# Substitutions in an antibody Fv against a Sulfolobaceae protein

The target is the SAM-dependent MTase RsmB/NOP-type domain-containing protein from Sulfolobaceae, possibly one domain of it.

Target sequence: MYNHKFLRLPCSAKLVYKILEIKQSATFQEIKSETGLPDRTIREAIKKLKEEGLIKTGICLDDTRSRVYIISECLKIE

Starting Fv, numbered sequentially along each chain: VH: QVQLKESGPGLVAPSQSLSITCTVSGFSLTRNFVHWVRQPPGKGLEWLGVILNDGLTLYNSALMSRLSINRDNSKSQVFLKLNSLQTDDTAIYYCARAVGLNRDYLDYWGQGTLVTVSA VL: DIQMTQSPASLSASVGETVTITCRASENVQNELAWYQHKQGKSPQLLVYNANNLYEGVPSRFSGSGSGTQFSLKINSLQPEDFGSYYCQHYKNYPFTFGGGTKLEIK

Predicted complex (target, then binder):
């Protein structure tokens, strides 16, 4: 059960948040693979989630040094 | 009772590798984050990196080519490795816990272990 | 990366005085800032989280304030046990950088 902050999110931001809730963290490409959303839509969703304080960013030490998005707040009601 | 304790080599030669073990109790590595922080003599605290509850590692930008963090959840241990040591890697090394999510501050710290890099 | 600029670097004060330490972030960190006390020979200890929330067991003479890019730690009526070093840290995005520290010494 989710609070009003989640329910007010745009549909694309809800979907990206749900992916991050399940995975804890994901790269842009992982989000794209899981959601099938266009790149611009994913960027807009990420921007909204960052504005709401629901995710944080970091750079993953891998072959590509990919940016990762990390869930930062749980929106489920106990 | 949350506890963290670092165990390291004490003295290490330049160009070799440093390995430190953080043994934790009172919390689960799969539900919490463990951070590494160091303090060189006469200097401030420097954040080194973190291992998240899902095993993702993130590092200090200046050190990320030389650092690695790993864990063994069954032994409640987190490992820090720093390669290609220089004398300015001499520091007290700490591990610290964050609950995560919107509690990313470091609420419990180990006692620290001094590592001296000297020929 | 977000840089934390802490001032002053050192400060001398007497028992009973009130001191303020400041921390400036190079980017907006909202309220995601903590203050730590670090006494020589001991581990750092959390004092304040989310800019102005006092951590459990910390004396009420400590208080934090600020948001965005400007933050302060105030210590009212200094006690002998308050001398040591103080650090701010943001946790807005990785990496979670510390300020340079403030050494608080007895006058």
């Amino acid at each position: 059960m989710y609070n009003h902050k989640f329910l007010r999110l745009p549909c694309s931001a809800k979907l990206v948040y749900k992916i991050l809730e399940i995975k804890q963290s994901a790269t842009f490409q992982e989000i794209k693979s899981e959601t099938g959303l266009p790149d611009r839509t994913i960027r807009e969703a990420i921007k909204k989630l960052k504005e709401e304080g629901l995710i944080k960013t970091g750079i993953c030490l891998d072959d590509t040094r990919s940016r990762v998005y990390i869930i930062s707040e749980c929106l489920k009601i106990e | 009772q949350v506890q963290l304790k670092e165990s390291g080599p004490g003295l290490v030669a330049p160009s070799q590798s440093l390995s430190i073990t953080c043994t934790v109790s009172g919390f689960s590595l799969t539900r919490n984050f463990v951070h590494w922080v160091r303090q060189p003599p006469g200097k401030g605290l420097e954040w080194l990196g973190v291992i998240l509850n899902d095993g993702l590692t993130l590092y200090n930008s200046a050190l990320m080519s030389r650092l690695s963090i790993n864990r063994d959840n069954s032994k409640s241990q987190v490992f820090l490795k720093l390669n290609s040591l220089q004398t300015d890697d001499t520091a007290i090394y700490y591990c610290a816990r964050a609950v995560g999510l919107n509690r990313d501050y470091l609420d419990y710290w180990g006692q620290g272990t001094l590592v001296t890099v000297s020929a | 990366d977000i840089q934390m600029t802490q001032s002053p670097a050192s400060l001398s004060a007497s028992v009973g005085e009130t001191v303020t330490i400041t921390c400036r972030a190079s980017e907006n960190v909202q309220n995601e800032l903590a203050w730590y006390q670090h006494k020589q020979g001991k581990s750092p200890q959390l004092l304040v989280y989310n800019a102005n929330n006092l951590y459990e067991g910390v004396p009420s003479r400590f208080s934090g304030s600020g948001s965005g890019t400007q933050f302060s730690l105030k210590i009212n009526s200094l006690q002998p046990e308050d001398f040591g070093s103080y650090y701010c840290q943001h946790y807005k995005n990785y990496p979670f950088t510390f300020g340079g520290g403030t050494k608080l010494e007895i006058k």

Every structure and binding effect here is computed rather than measured.

## Heavy Y59→L, heavy L101→R and light N93→V

Heavy Y59 rests against target L61, heavy L101 against target I71 and S72, and light N93 hydrogen-bonds to target T57. What happens when they become leucine, arginine and valine?

Prediction: Computed affinity falls sharply, and the starting design remains the baseline. No reliable binding geometry emerges, and the three effects cannot be separated.

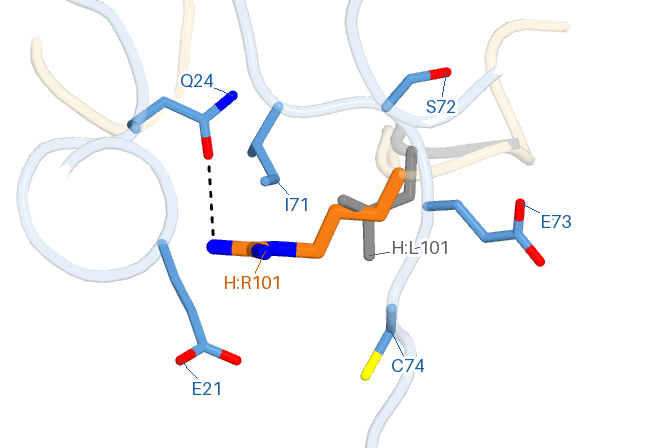
Heavy L101→R, with the old side chain gray, the new one orange, and target residues including I71 and S72 blue. The close-ups each come from a single predicted structure, whose polar contacts are dashed; the description keeps to bonds found in a majority of the models.

## Light N93→D

Light N93, in CDR-L3, hydrogen-bonds to both backbone and side chain of target T57. What does aspartate do here?

Prediction: Modelled binding is stronger, and this candidate becomes the baseline. Aspartate keeps both bonds and adds a salt bridge to target K50, probably because it brings negative charge in nearly the same shape.

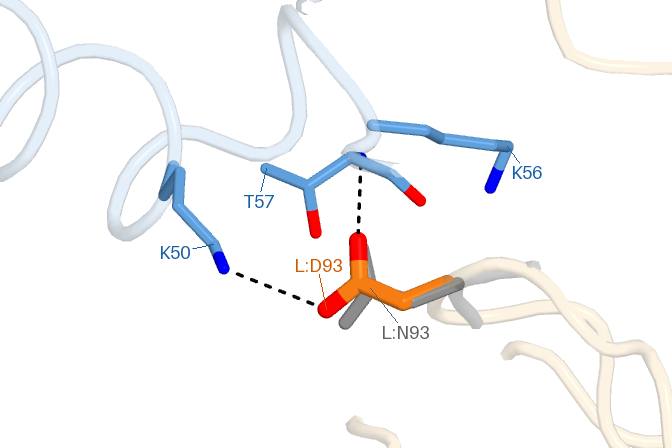
Light N93→D beside target K50, K56 and T57.

## Heavy L58→T, L101→N and N102→G

Heavy L58 lies against target G58, heavy L101 touches target I71 and S72, and heavy N102 pairs backbones with that serine. How do threonine, asparagine and glycine compare?

Prediction: The candidate underperforms in silico. Threonine hydrogen-bonds to the target I59 backbone, asparagine to target Q24, and glycine keeps the backbone pairing. The new bonds may not repay lost hydrophobic contact, including that of heavy L56 with target I70.

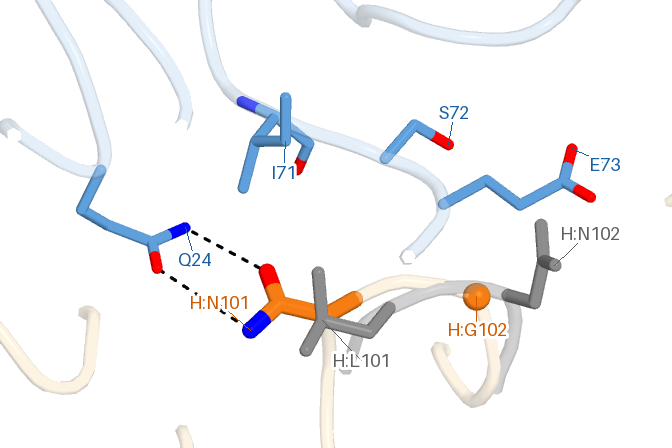
Heavy L101→N and N102→G near target Q24, I71 and S72.

## Heavy F33→W

Heavy F33, in CDR-H1, has no lasting contact with the target. Does enlarging it to tryptophan matter?

Prediction: Expected binding is much weaker. Tryptophan finds no stable partner, while heavy L52, D54 and N102 lose contacts with target I70, S25 and S72, respectively. The larger ring plausibly displaces neighboring loops.

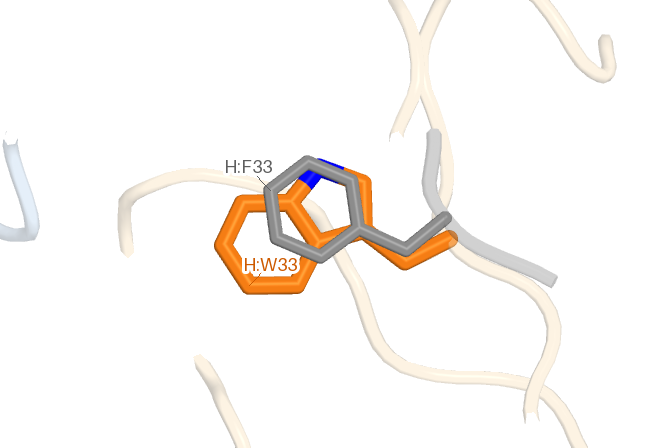
Heavy F33→W, with no target residue near enough to draw.

## Light Q30→H

In the baseline, light Q30 of CDR-L1 hydrogen-bonds to the target E51 backbone. What follows from histidine?

Prediction: The substitution is tolerated in silico, with little change, and is not carried forward. Histidine only grazes target K50 and E51, suggesting that the original bond contributes little.

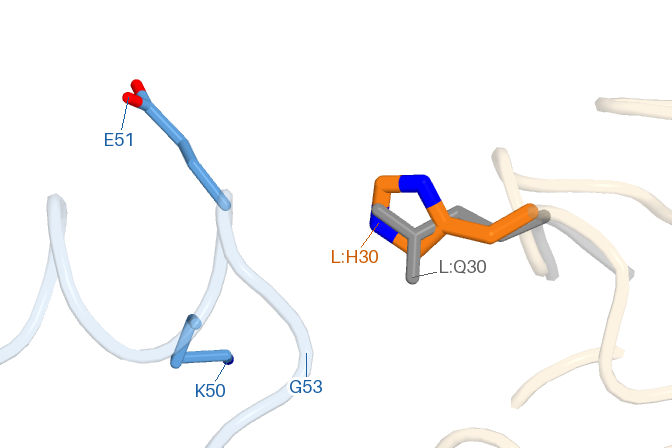
Light Q30→H near target K50, E51 and G53.

## Heavy L101→I, light K92→M and light D93→N

Heavy L101 touches target I71 and S72, light K92 hydrogen-bonds to the target K50 backbone, and light D93 engages target K50 and T57. What if they become isoleucine, methionine and asparagine?

Prediction: The candidate is far inferior by the score. Isoleucine shifts to target S72, E73 and C74, methionine makes only glancing contact, and asparagine retains the bonds to target T57. Losing both links to target K50 may contribute, though no substitution is isolated.

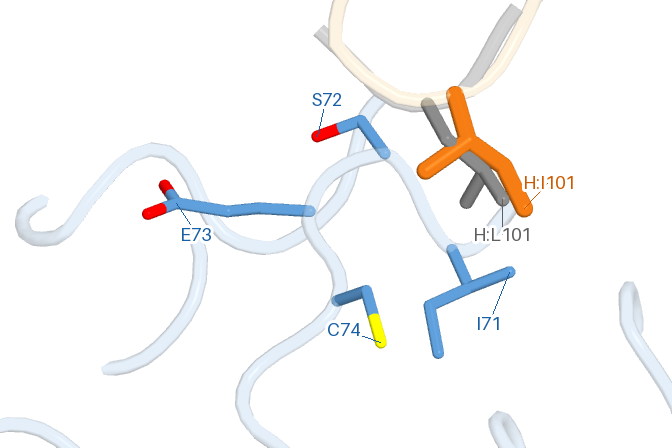
Heavy L101→I alongside target I71 through C74.

## Heavy L58→N

Heavy L58, in CDR-H2, covers target G58. How does a polar residue of similar size fare?

Prediction: Modelled affinity falls steeply, and the antibody cannot be placed with confidence. Glycine leaves a flat patch that probably suits a nonpolar cover better than an amide needing hydrogen-bond partners.

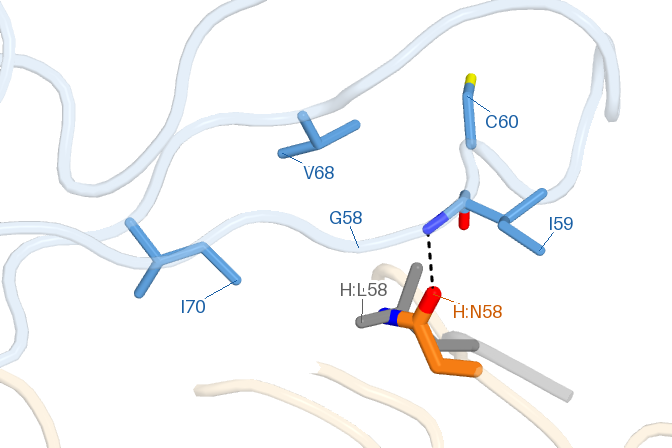
Heavy L58→N near target G58, V68 and I70.

## Light D93→Y

Light D93 links target K50 and T57. What comes of putting tyrosine there?

Prediction: The substitution is severely damaging in silico, with no dependable model of the complex. Tyrosine lacks the charge and may be too bulky for the site.

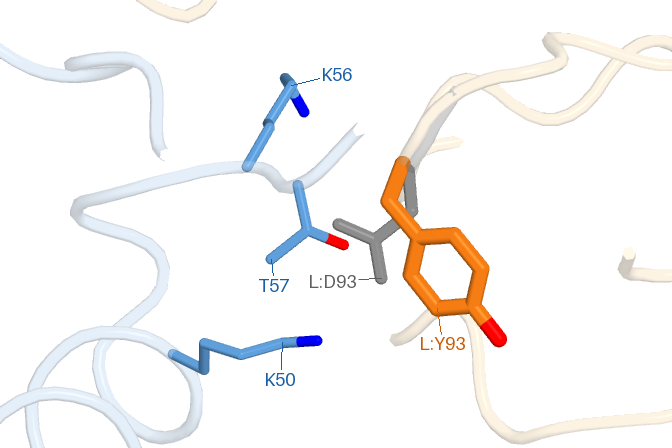
Light D93→Y overlaid on the baseline pose, with target K50, K56 and T57.

## Heavy L101→T

Heavy L101, in CDR-H3, leans on target I71 and S72. What does the smaller threonine offer?

Prediction: Computed binding is weaker. Threonine contacts target E73 and C74 instead, perhaps because it is too short to reach the hydrophobic target I71.

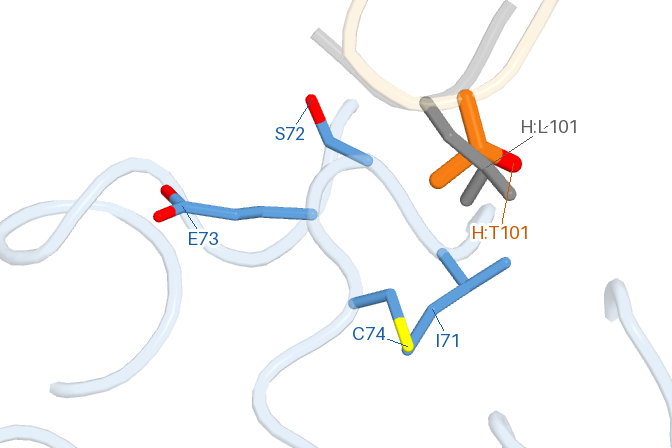
Heavy L101→T beside target I71 through C74.

## Heavy L58→E

Suppose heavy L58, over target G58, becomes glutamate. How does the site respond to a charge?

Prediction: The candidate underperforms badly in silico, and its placement is uncertain. As with asparagine, the likely cost is burying a polar group where leucine supplies a nonpolar surface.

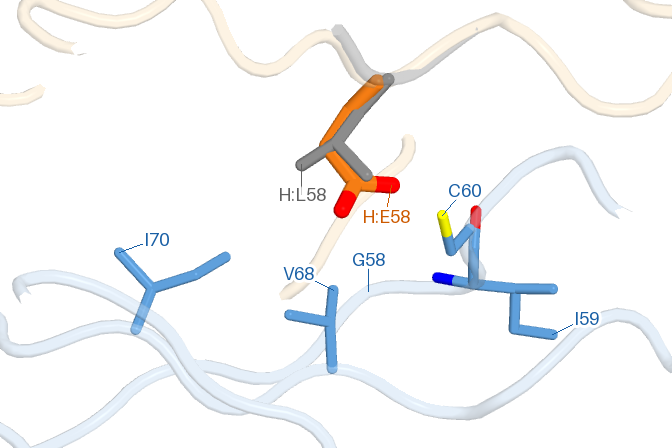
Heavy L58→E overlaid on the baseline pose, near target G58, V68 and I70.

## Heavy Y59→L, heavy L101→F and light D93→Y

Heavy Y59 meets target L61, heavy L101 meets target I71 and S72, and light D93 holds target K50 and T57. What do leucine, phenylalanine and tyrosine do together?

Prediction: Expected affinity falls a long way, without a trustworthy structure. Light D93→Y causes a large drop alone, so this says little about either heavy substitution.

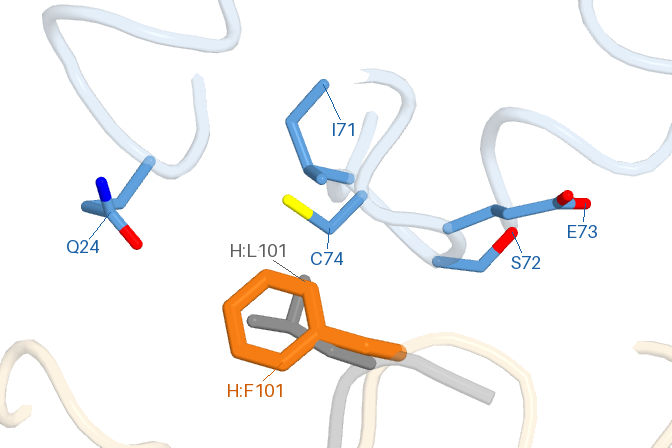
Heavy L101→F near target Q24 and I71 through C74.

## Heavy L101→P, light Y91→I and light D93→N

Heavy L101 contacts target I71 and S72, the light Y91 backbone bonds to target K56, and light D93 joins target K50 and T57. Where do proline, isoleucine and asparagine lead?

Prediction: This combination is inferior by the score. Proline merely brushes target E73 and C74, and the salt bridge to target K50 disappears, although the bonds to target K56 and T57 survive. Either loss could matter.

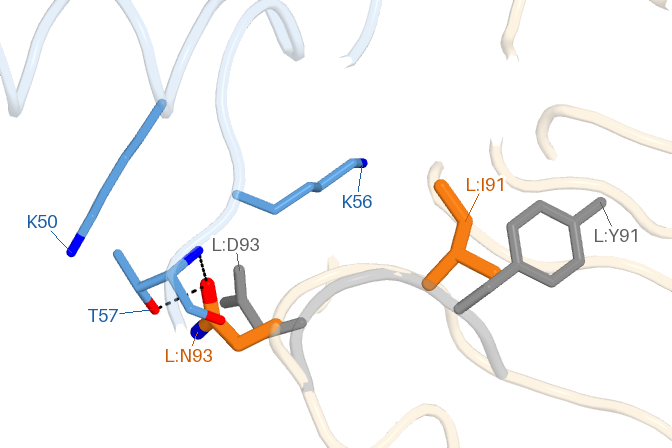
Light D93→N and Y91→I with target K50, K56 and T57.

## Heavy N102→K

Heavy N102 shares a backbone hydrogen bond with target S72, next to target E73. What is the effect of lysine?

Prediction: Modelled binding is weaker. Lysine forms a salt bridge with target E73, but the backbone bond goes, as does packing against target K56, I70 and I71. A new charge pair apparently cannot offset the poorer fit.

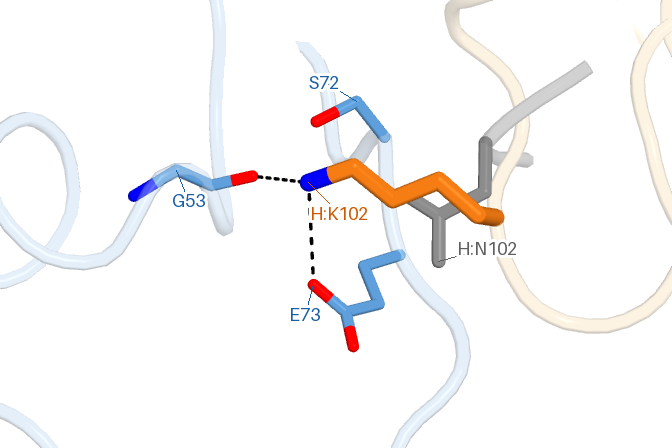
Heavy N102→K near target G53, S72 and E73.

## Heavy D104→S

Heavy D104, in CDR-H3, lies against target K56 and forms a salt bridge with it. What changes with serine?

Prediction: Computed affinity falls greatly. Serine scarcely reaches the lysine, and heavy N102 loses its bond to target S72, suggesting that the salt bridge also positions the loop.

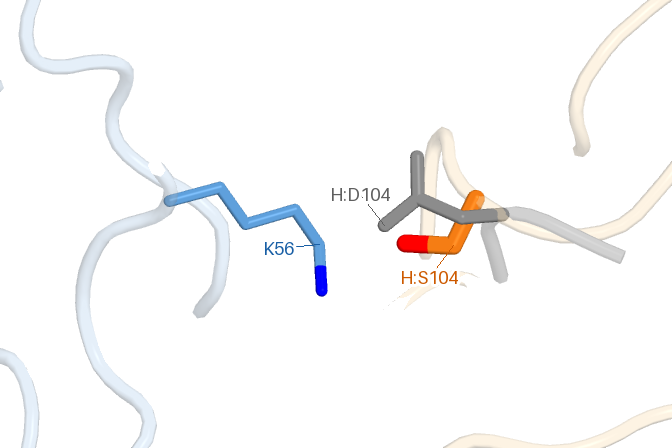
Heavy D104→S beside target K56.

## Light D93→E

Light D93 contacts target K50 and T57. How does glutamate, equally charged but one carbon longer, compare?

Prediction: The substitution is damaging in silico. Only the hydrogen bond to the target T57 side chain remains, so reach seems to matter as well as charge.

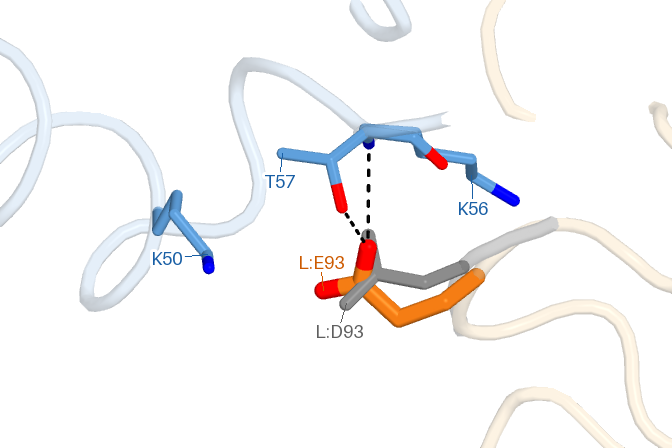
Light D93→E with target K50, K56 and T57.

## Heavy L52→I, heavy L101→W and light Y91→T

Heavy L52, in CDR-H2, touches target I70, heavy L101 touches target I71 and S72, and the light Y91 backbone bonds to target K56. What results from isoleucine, tryptophan and threonine?

Prediction: The candidate outperforms the baseline in silico and replaces it. Isoleucine settles against target Q24, tryptophan pairs backbones with target C74, and threonine preserves the bond to target K56. Heavy F33 and L58 now contact target I70 as heavy L56 leaves it, and heavy N102 gives up its bond to target S72. The gain may come from this wider repacking and cannot be assigned to one substitution.

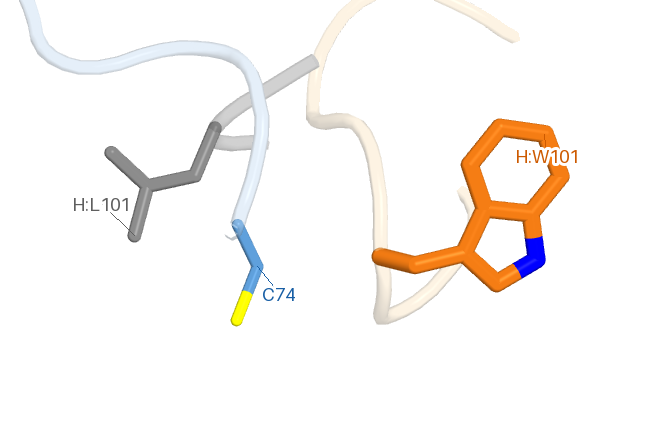
Heavy L101→W by target C74, with the earlier binder overlaid on the new pose.

## The resulting design and what the target asks for

The best design carries heavy L52→I and L101→W with light Y91→T and N93→D. Its predicted binding is far stronger than that of the starting Fv, with moderate confidence in the modelled interface.

Final sequence: VH: QVQLKESGPGLVAPSQSLSITCTVSGFSLTRNFVHWVRQPPGKGLEWLGVIINDGLTLYNSALMSRLSINRDNSKSQVFLKLNSLQTDDTAIYYCARAVGWNRDYLDYWGQGTLVTVSA VL: DIQMTQSPASLSASVGETVTITCRASENVQNELAWYQHKQGKSPQLLVYNANNLYEGVPSRFSGSGSGTQFSLKINSLQPEDFGSYYCQHTKDYPFTFGGGTKLEIK

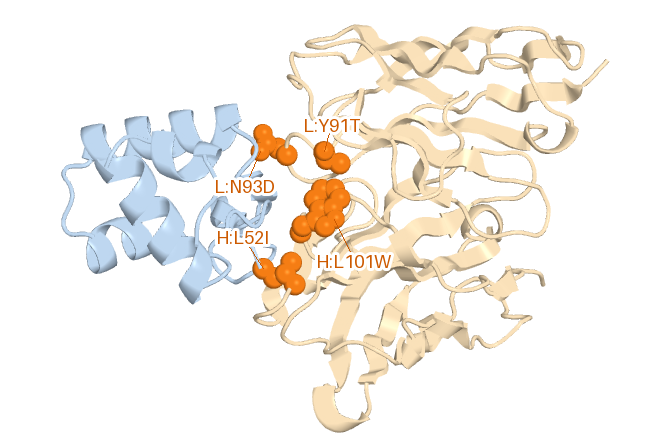
The whole final complex, with the target pale blue, the binder pale orange and substituted side chains as orange spheres.

The predictions favor acidic residues facing the target's lysines: heavy D104 and light E32 at target K56, and light D93 at target K50. Light 93 specifically prefers aspartate, whose short side chain also bonds to target T57. Heavy 58 favors nonpolar leucine over target G58 and I70. Heavy F33 and light Y94 also cover target I70, although light Y94 and E32 are never varied.

Backbone hydrogen bonds complete the fit, joining heavy W101 to target C74, heavy R103 to target S72, and light T91 to target K56. Heavy I52, heavy W101 and light T91 are supported only as a set, while light 30 tolerates histidine.

The predictions disfavor polar residues at heavy 58, a larger ring at heavy 33, threonine at heavy 101, lysine at heavy 102, losing the charge at heavy 104, and longer or neutral side chains at light 93.